A minibinder for a bacterial CIA30 family protein

The starting design was a helical minibinder of 93 residues, seated against the strands and loops of its target, a bacterial CIA30 family protein. All structures and binding changes here were predicted by computation, and none was checked by measurement.

Target sequence: MKYFLPLFILTSLLFGQDTTLVIKNGKIIYDFSSKNKLKGWNIVDDNVMGGWSRGSLRLDSKGNGVFSGYISLKNYGGFSSIRYRSKRVDINEFEYIVLKIFGDNNYYQLRIKSSYYDRHVYVKQFYAKDEWQEVKIRIKSMQPQFRGRRLNMRNFDDNSFVELGILIGNKVEEDFSLLIDHILLK

Starting design: DDDDEDDELDAEADRDDLTDEERQEVGKRLWRRILKIAGSPEEADRLLREFLEEQGHDPNNIYDLNQAALESPADYLEFLKQLRRYVRRERRQ

The binder's fourth helix supplied much of the interface: N66 hydrogen-bonded to the backbone of target loops, L70 lay against target V44 and F79, and E71 paired with target R111. Helices 2, 3 and 5 added further contacts. Each mutant was built on and compared with the current lead, initially this design, and every change refers to the binder.

The first mutant was Q24→D + D75→A. Q24 had rested on target V48, and D75 had formed salt bridges with target R119 and R147. My read of the prediction was a large loss in affinity. No reliable pose emerged, so the cause was uncertain, though alanine could not have kept those bridges.

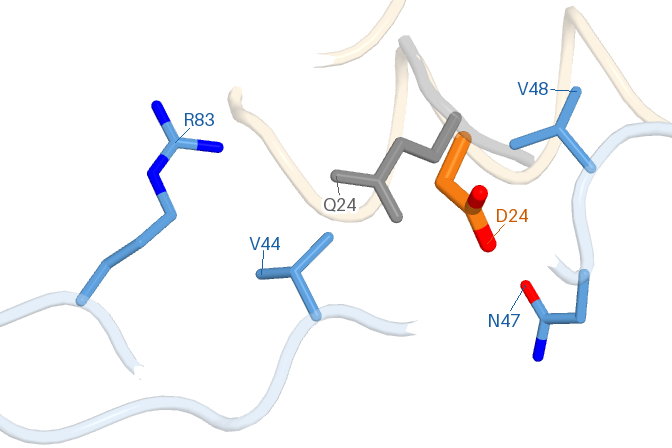
Q24→D overlaid on the earlier pose, with the old side chain gray, the new one orange, and target V44, N47, V48 and R83 blue. The close-ups each come from a single predicted structure, whose polar contacts are dashed; a bond that most other predictions lack is treated as absent in the text.

In R49→M + Y63→R, R49 had only grazed target Y76, while Y63 had leaned on target Y76 and K171. This pair amounted to a large downgrade in predicted binding. The mutant could not be placed with confidence; perhaps arginine was unwelcome near the positive target K171.

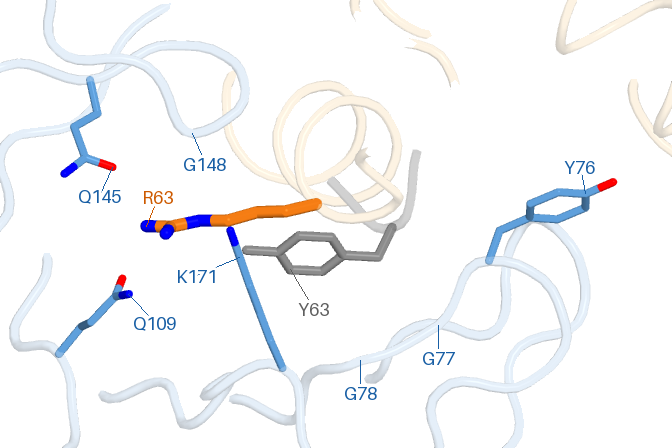
Y63→R overlaid on the earlier pose, near target Y76, G77 and K171.

L48→R + D75→T replaced a leucine touching target Y76 and the aspartate paired with target R119 and R147. The variant showed far poorer predicted binding. Without a dependable pose, lost hydrophobic packing and lost charge pairing were both plausible causes.

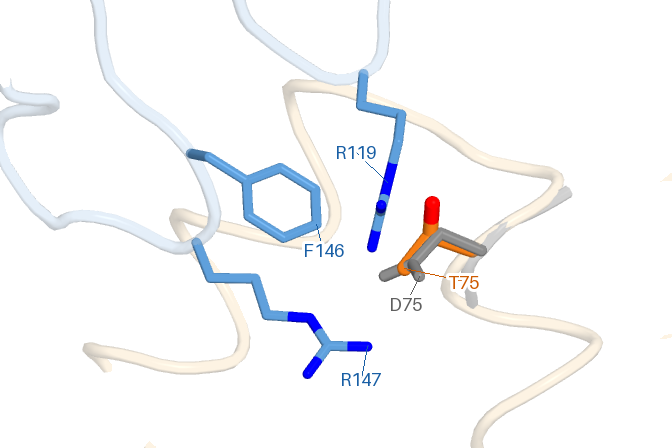
D75→T overlaid on the earlier pose, beside target R119, F146 and R147.

In Y76→F + F79→M, binder Y76 had packed against target V48 and M49, and binder F79 had brushed target R147. The changes increased predicted affinity, and this mutant became the current lead. Both new residues kept those contacts, and binder E71 gained packing with target F146. Phenylalanine, lacking the hydroxyl, may have suited the greasy patch better, but neither change was tested alone.

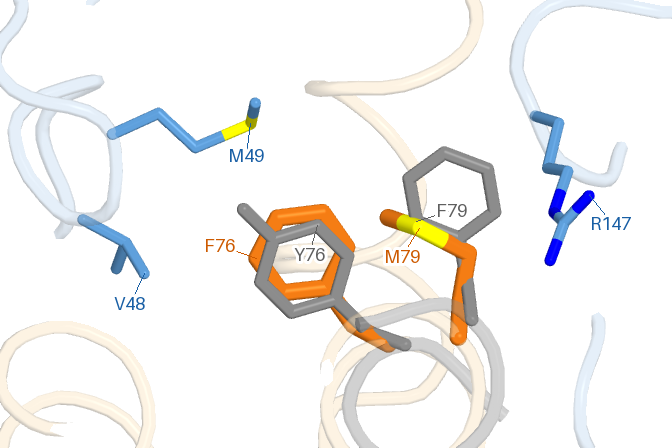
Y76→F + F79→M with target V48, M49 and R147.

Q24→E + A68→Y altered residues lying against target V48 and R147, respectively. I read the prediction as probably no real difference in affinity, and the lead stayed. E24 still touched target V48, and Y68 added a hydrogen bond to target R147, but binder S72 left target R119. Gains and losses may have cancelled.

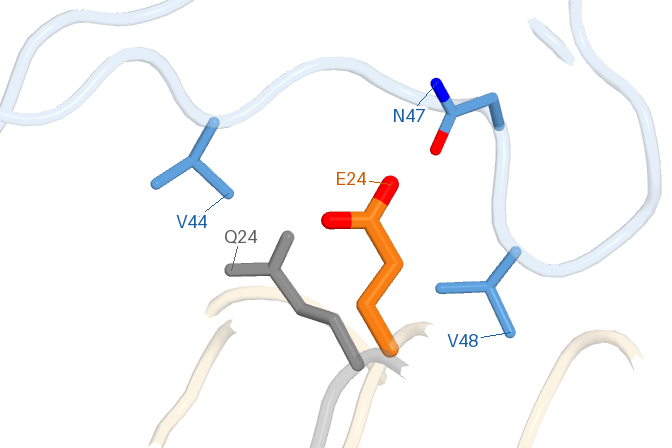
Q24→E beside target V44, N47 and V48.

Next came W31→F + D75→Y. W31 had packed against target M49 and Y76 and hydrogen-bonded to that methionine's backbone, while D75 had paired with target R119. The modelled result was a severe downgrade to binding. No trustworthy pose was found, but phenylalanine lacks tryptophan's ring NH and tyrosine lacks aspartate's charge, so either could have mattered.

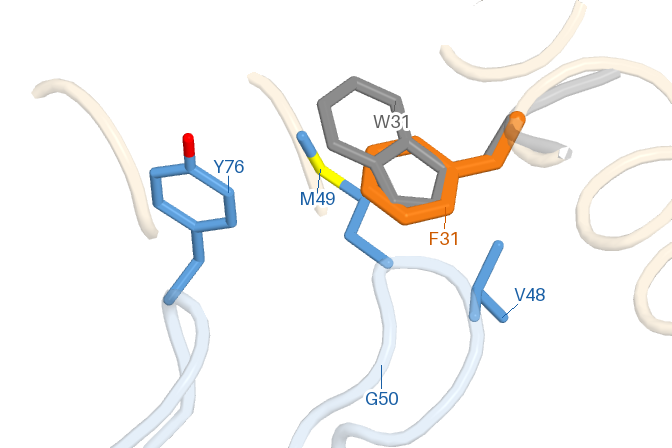
W31→F overlaid on the earlier pose, among target V48, M49, G50 and Y76.

D45→S + L48→K changed two neighbours of target Y76: D45 had hydrogen-bonded to it, and L48 had packed against it. This variant showed poorer computed binding. K48 reached the backbone of target M49 and N75, but S45 made little contact, and binder W31 lost its hydrogen bond and its packing with target Y76. A looser hold on that tyrosine probably outweighed the new bonds.

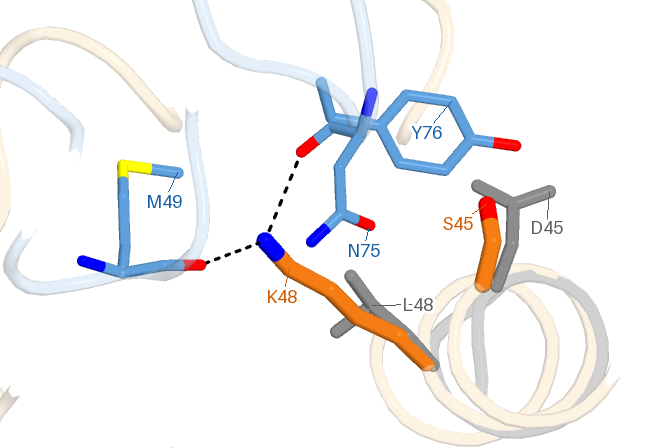
D45→S + L48→K near target M49, N75 and Y76, with the old binder overlaid on the new pose.

In Y63→Q + A68→G, Y63 had been resting on target K171 and A68 on target R147. The pair raised predicted affinity and was carried into the current lead. Both new residues hardly met the target, but binder E21 and D75 gained salt bridges to target R83 and R147, respectively, and binder A69 met target V48. Smaller residues may have let the binder settle differently, although its L70 lost some contacts.

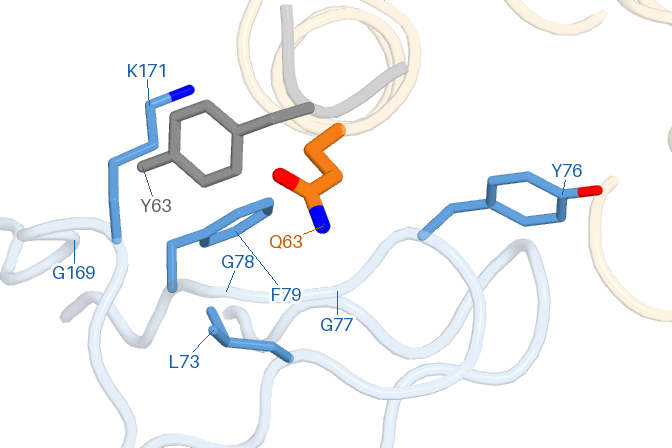
Y63→Q near target L73, Y76, G77 and K171.

K28→G + E71→K followed. K28 had lain across target N47 and V48, while E71 had bridged to target R111 and touched target K113, V121, F146 and R147. My read was a steep fall in predicted affinity. No convincing pose remained. Lysine probably repelled target R111, and glycine may have cost both packing and helix stability.

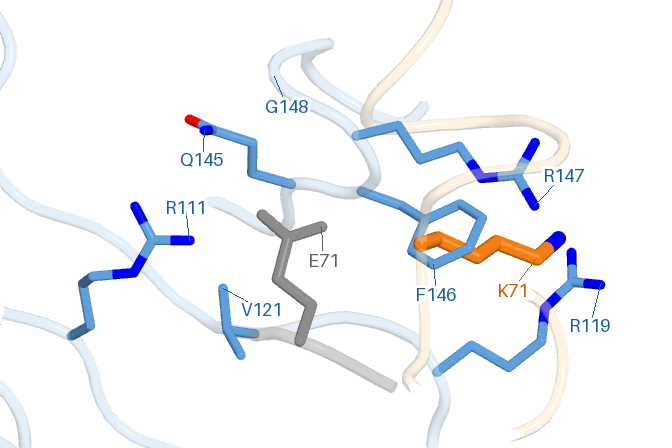
E71→K overlaid on the earlier pose, near target R111, V121, F146 and R147.

W31→E + Q67→I replaced the tryptophan on target M49 and Y76, and a glutamine that touched target F79 and hydrogen-bonded to target Q145. This counted as a major downgrade in expected binding. The pose was uncertain, but a small charged side chain was probably a poor substitute for tryptophan's broad ring, and isoleucine could not supply glutamine's side-chain hydrogen bonds.

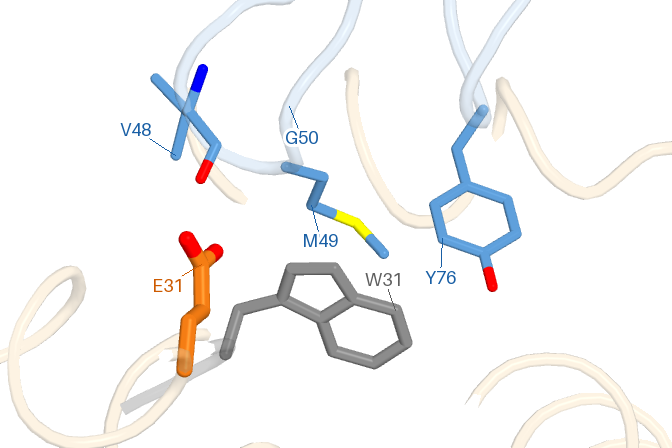
W31→E with target V48, M49, G50 and Y76.

In Q63→R + E71→I, Q63 had skimmed target L73, Y76 and G77, and E71 had held its bridge to target R111. The mutant showed weaker predicted binding. R63 hydrogen-bonded to the backbone of target L73 and G77, while I71 packed against target R111 and V121 without glutamate's polar interactions. The added loop contacts apparently could not compensate.

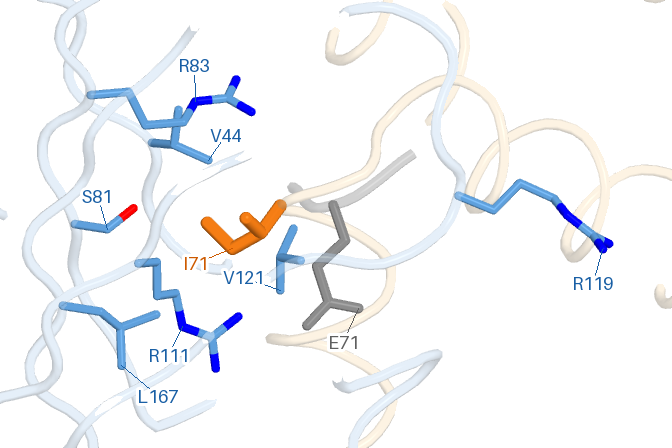
E71→I near target R111, R119 and V121.

D64→L + E71→Q removed two acids: D64 had touched target G148 and paired with target K171, and E71 had paired with target R111. The changes decreased computed affinity. L64 made only glancing contact, and Q71 kept target K113 and V121 but lost the salt bridge. Since glutamine is close to glutamate in shape, missing charge at one or both positions was a likely cause.

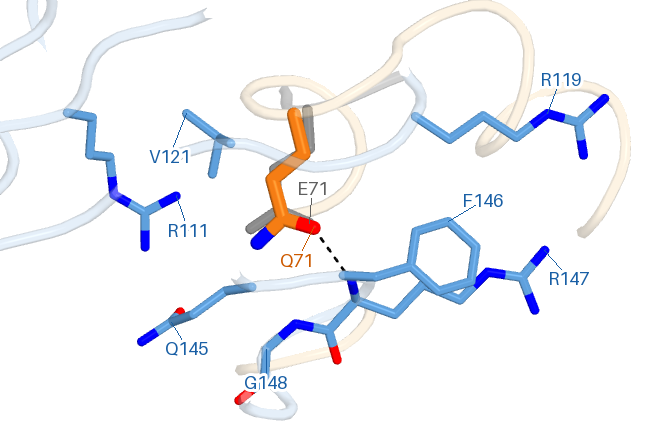
E71→Q near target R111, V121, F146 and R147.

In Q24→F + Q67→R, Q24 had contacted target V48, and Q67 had contacted target F79 and Q145. I read this prediction as a gain in affinity, and the mutant became the current lead. F24 covered target V44 as well as V48. R67 lay along target F79 and L167 and hydrogen-bonded to the backbone of target G169, despite the like charge of target R111 nearby. Broader packing at either site may have helped.

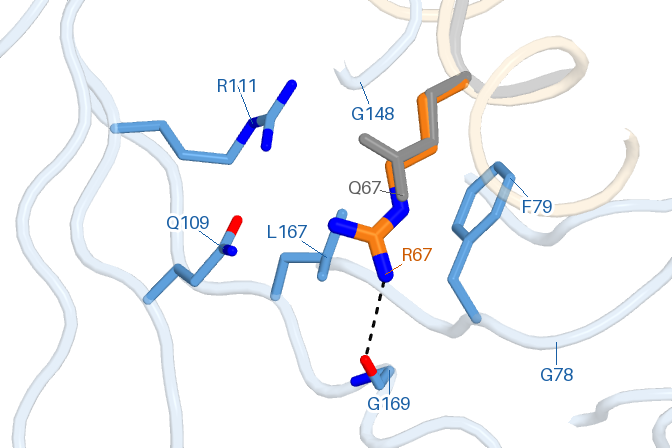
Q67→R among target F79, R111, L167 and G169.

L70→E + F76→M exchanged a leucine on target V44 and R83 and a ring on target V48 and M49. It was a downgrade to modelled binding. E70 gained a salt bridge to target R111, but M76 scarcely reached target V48. Uncovering that patch, or placing a charge among hydrophobic residues, may have cost more than the bridge returned.

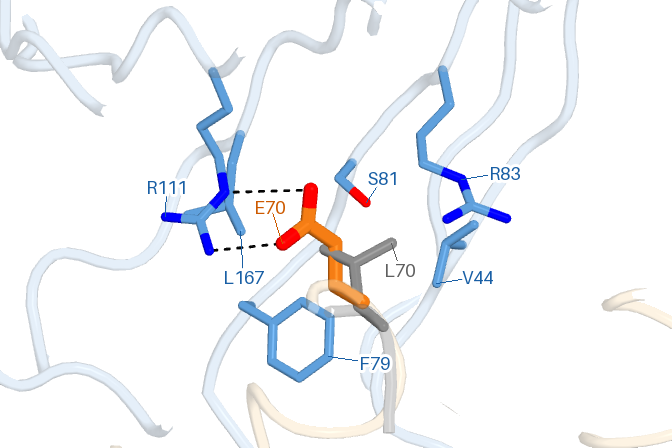
L70→E among target V44, F79, R83, R111 and L167.

In I62→M + F76→I, I62 had sat against target Y76, and F76 against target V48 and M49. The variant showed much poorer predicted binding. M62 kept its partner, but I76 nearly lost contact, and binder D64 lost its bridge to target K171. The missing ring was again a suspect, though the contacts did not fully explain so large a drop.

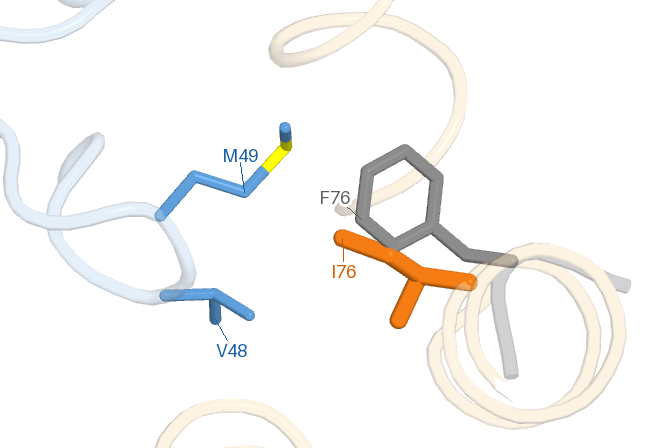
F76→I beside target V48 and M49.

In F24→W + D45→M, F24 had covered target V44 and V48, and D45 had hydrogen-bonded to target Y76. The changes sharply decreased predicted affinity. W24 kept its partners and added target R83. M45 touched target Y76 without the hydrogen bond, and binder W31, L48 and N66 all lost interactions with that tyrosine. Either the missing bond or tryptophan's bulk could have disturbed this cluster.

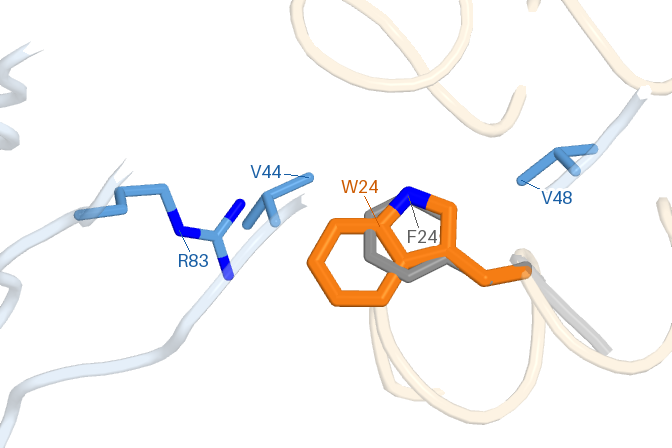
F24→W with target V44, V48 and R83.

The best design overall carried Q24→F + Y63→Q + Q67→R + A68→G + Y76→F + F79→M, and its predicted binding was far better than the starting design's.

Final design: DDDDEDDELDAEADRDDLTDEERFEVGKRLWRRILKIAGSPEEADRLLREFLEEQGHDPNNIQDLNRGALESPADFLEMLKQLRRYVRRERRQ

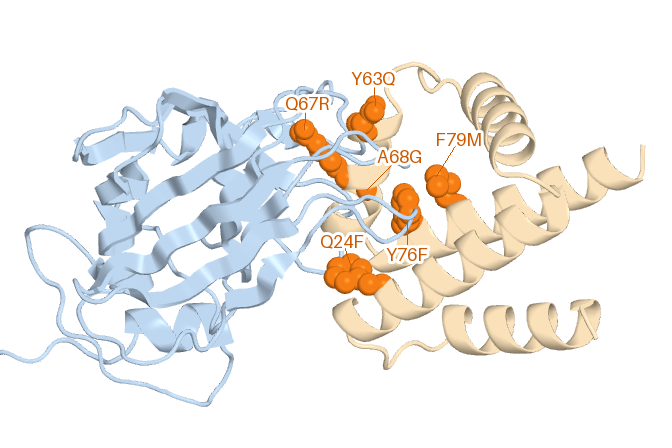
The final complex, with the target pale blue, the binder pale orange, and side chains differing from the start as orange spheres.

Because changes came in pairs, the lessons for single positions remained inferences. The predictions favored phenylalanine at binder positions 24 and 76, covering the hydrophobic patch of target V44, V48 and M49. They favored keeping binder W31, D45 and L48 around target Y76, with binder N66 bonded to loop backbone and L70 against target V44. Acids at binder positions 64, 71 and 75 suited target K171, R111, and R119 with R147, respectively. Binder R67 fitted along target F79 and L167, and the compact pairing of binder Q63 with G68 was also preferred.

The predictions disfavored mutants that removed those acids, put a positive charge at binder position 48 or 63, replaced binder W31, or gave up the ring at binder position 76. New contacts did not rescue mutants that lost these anchors.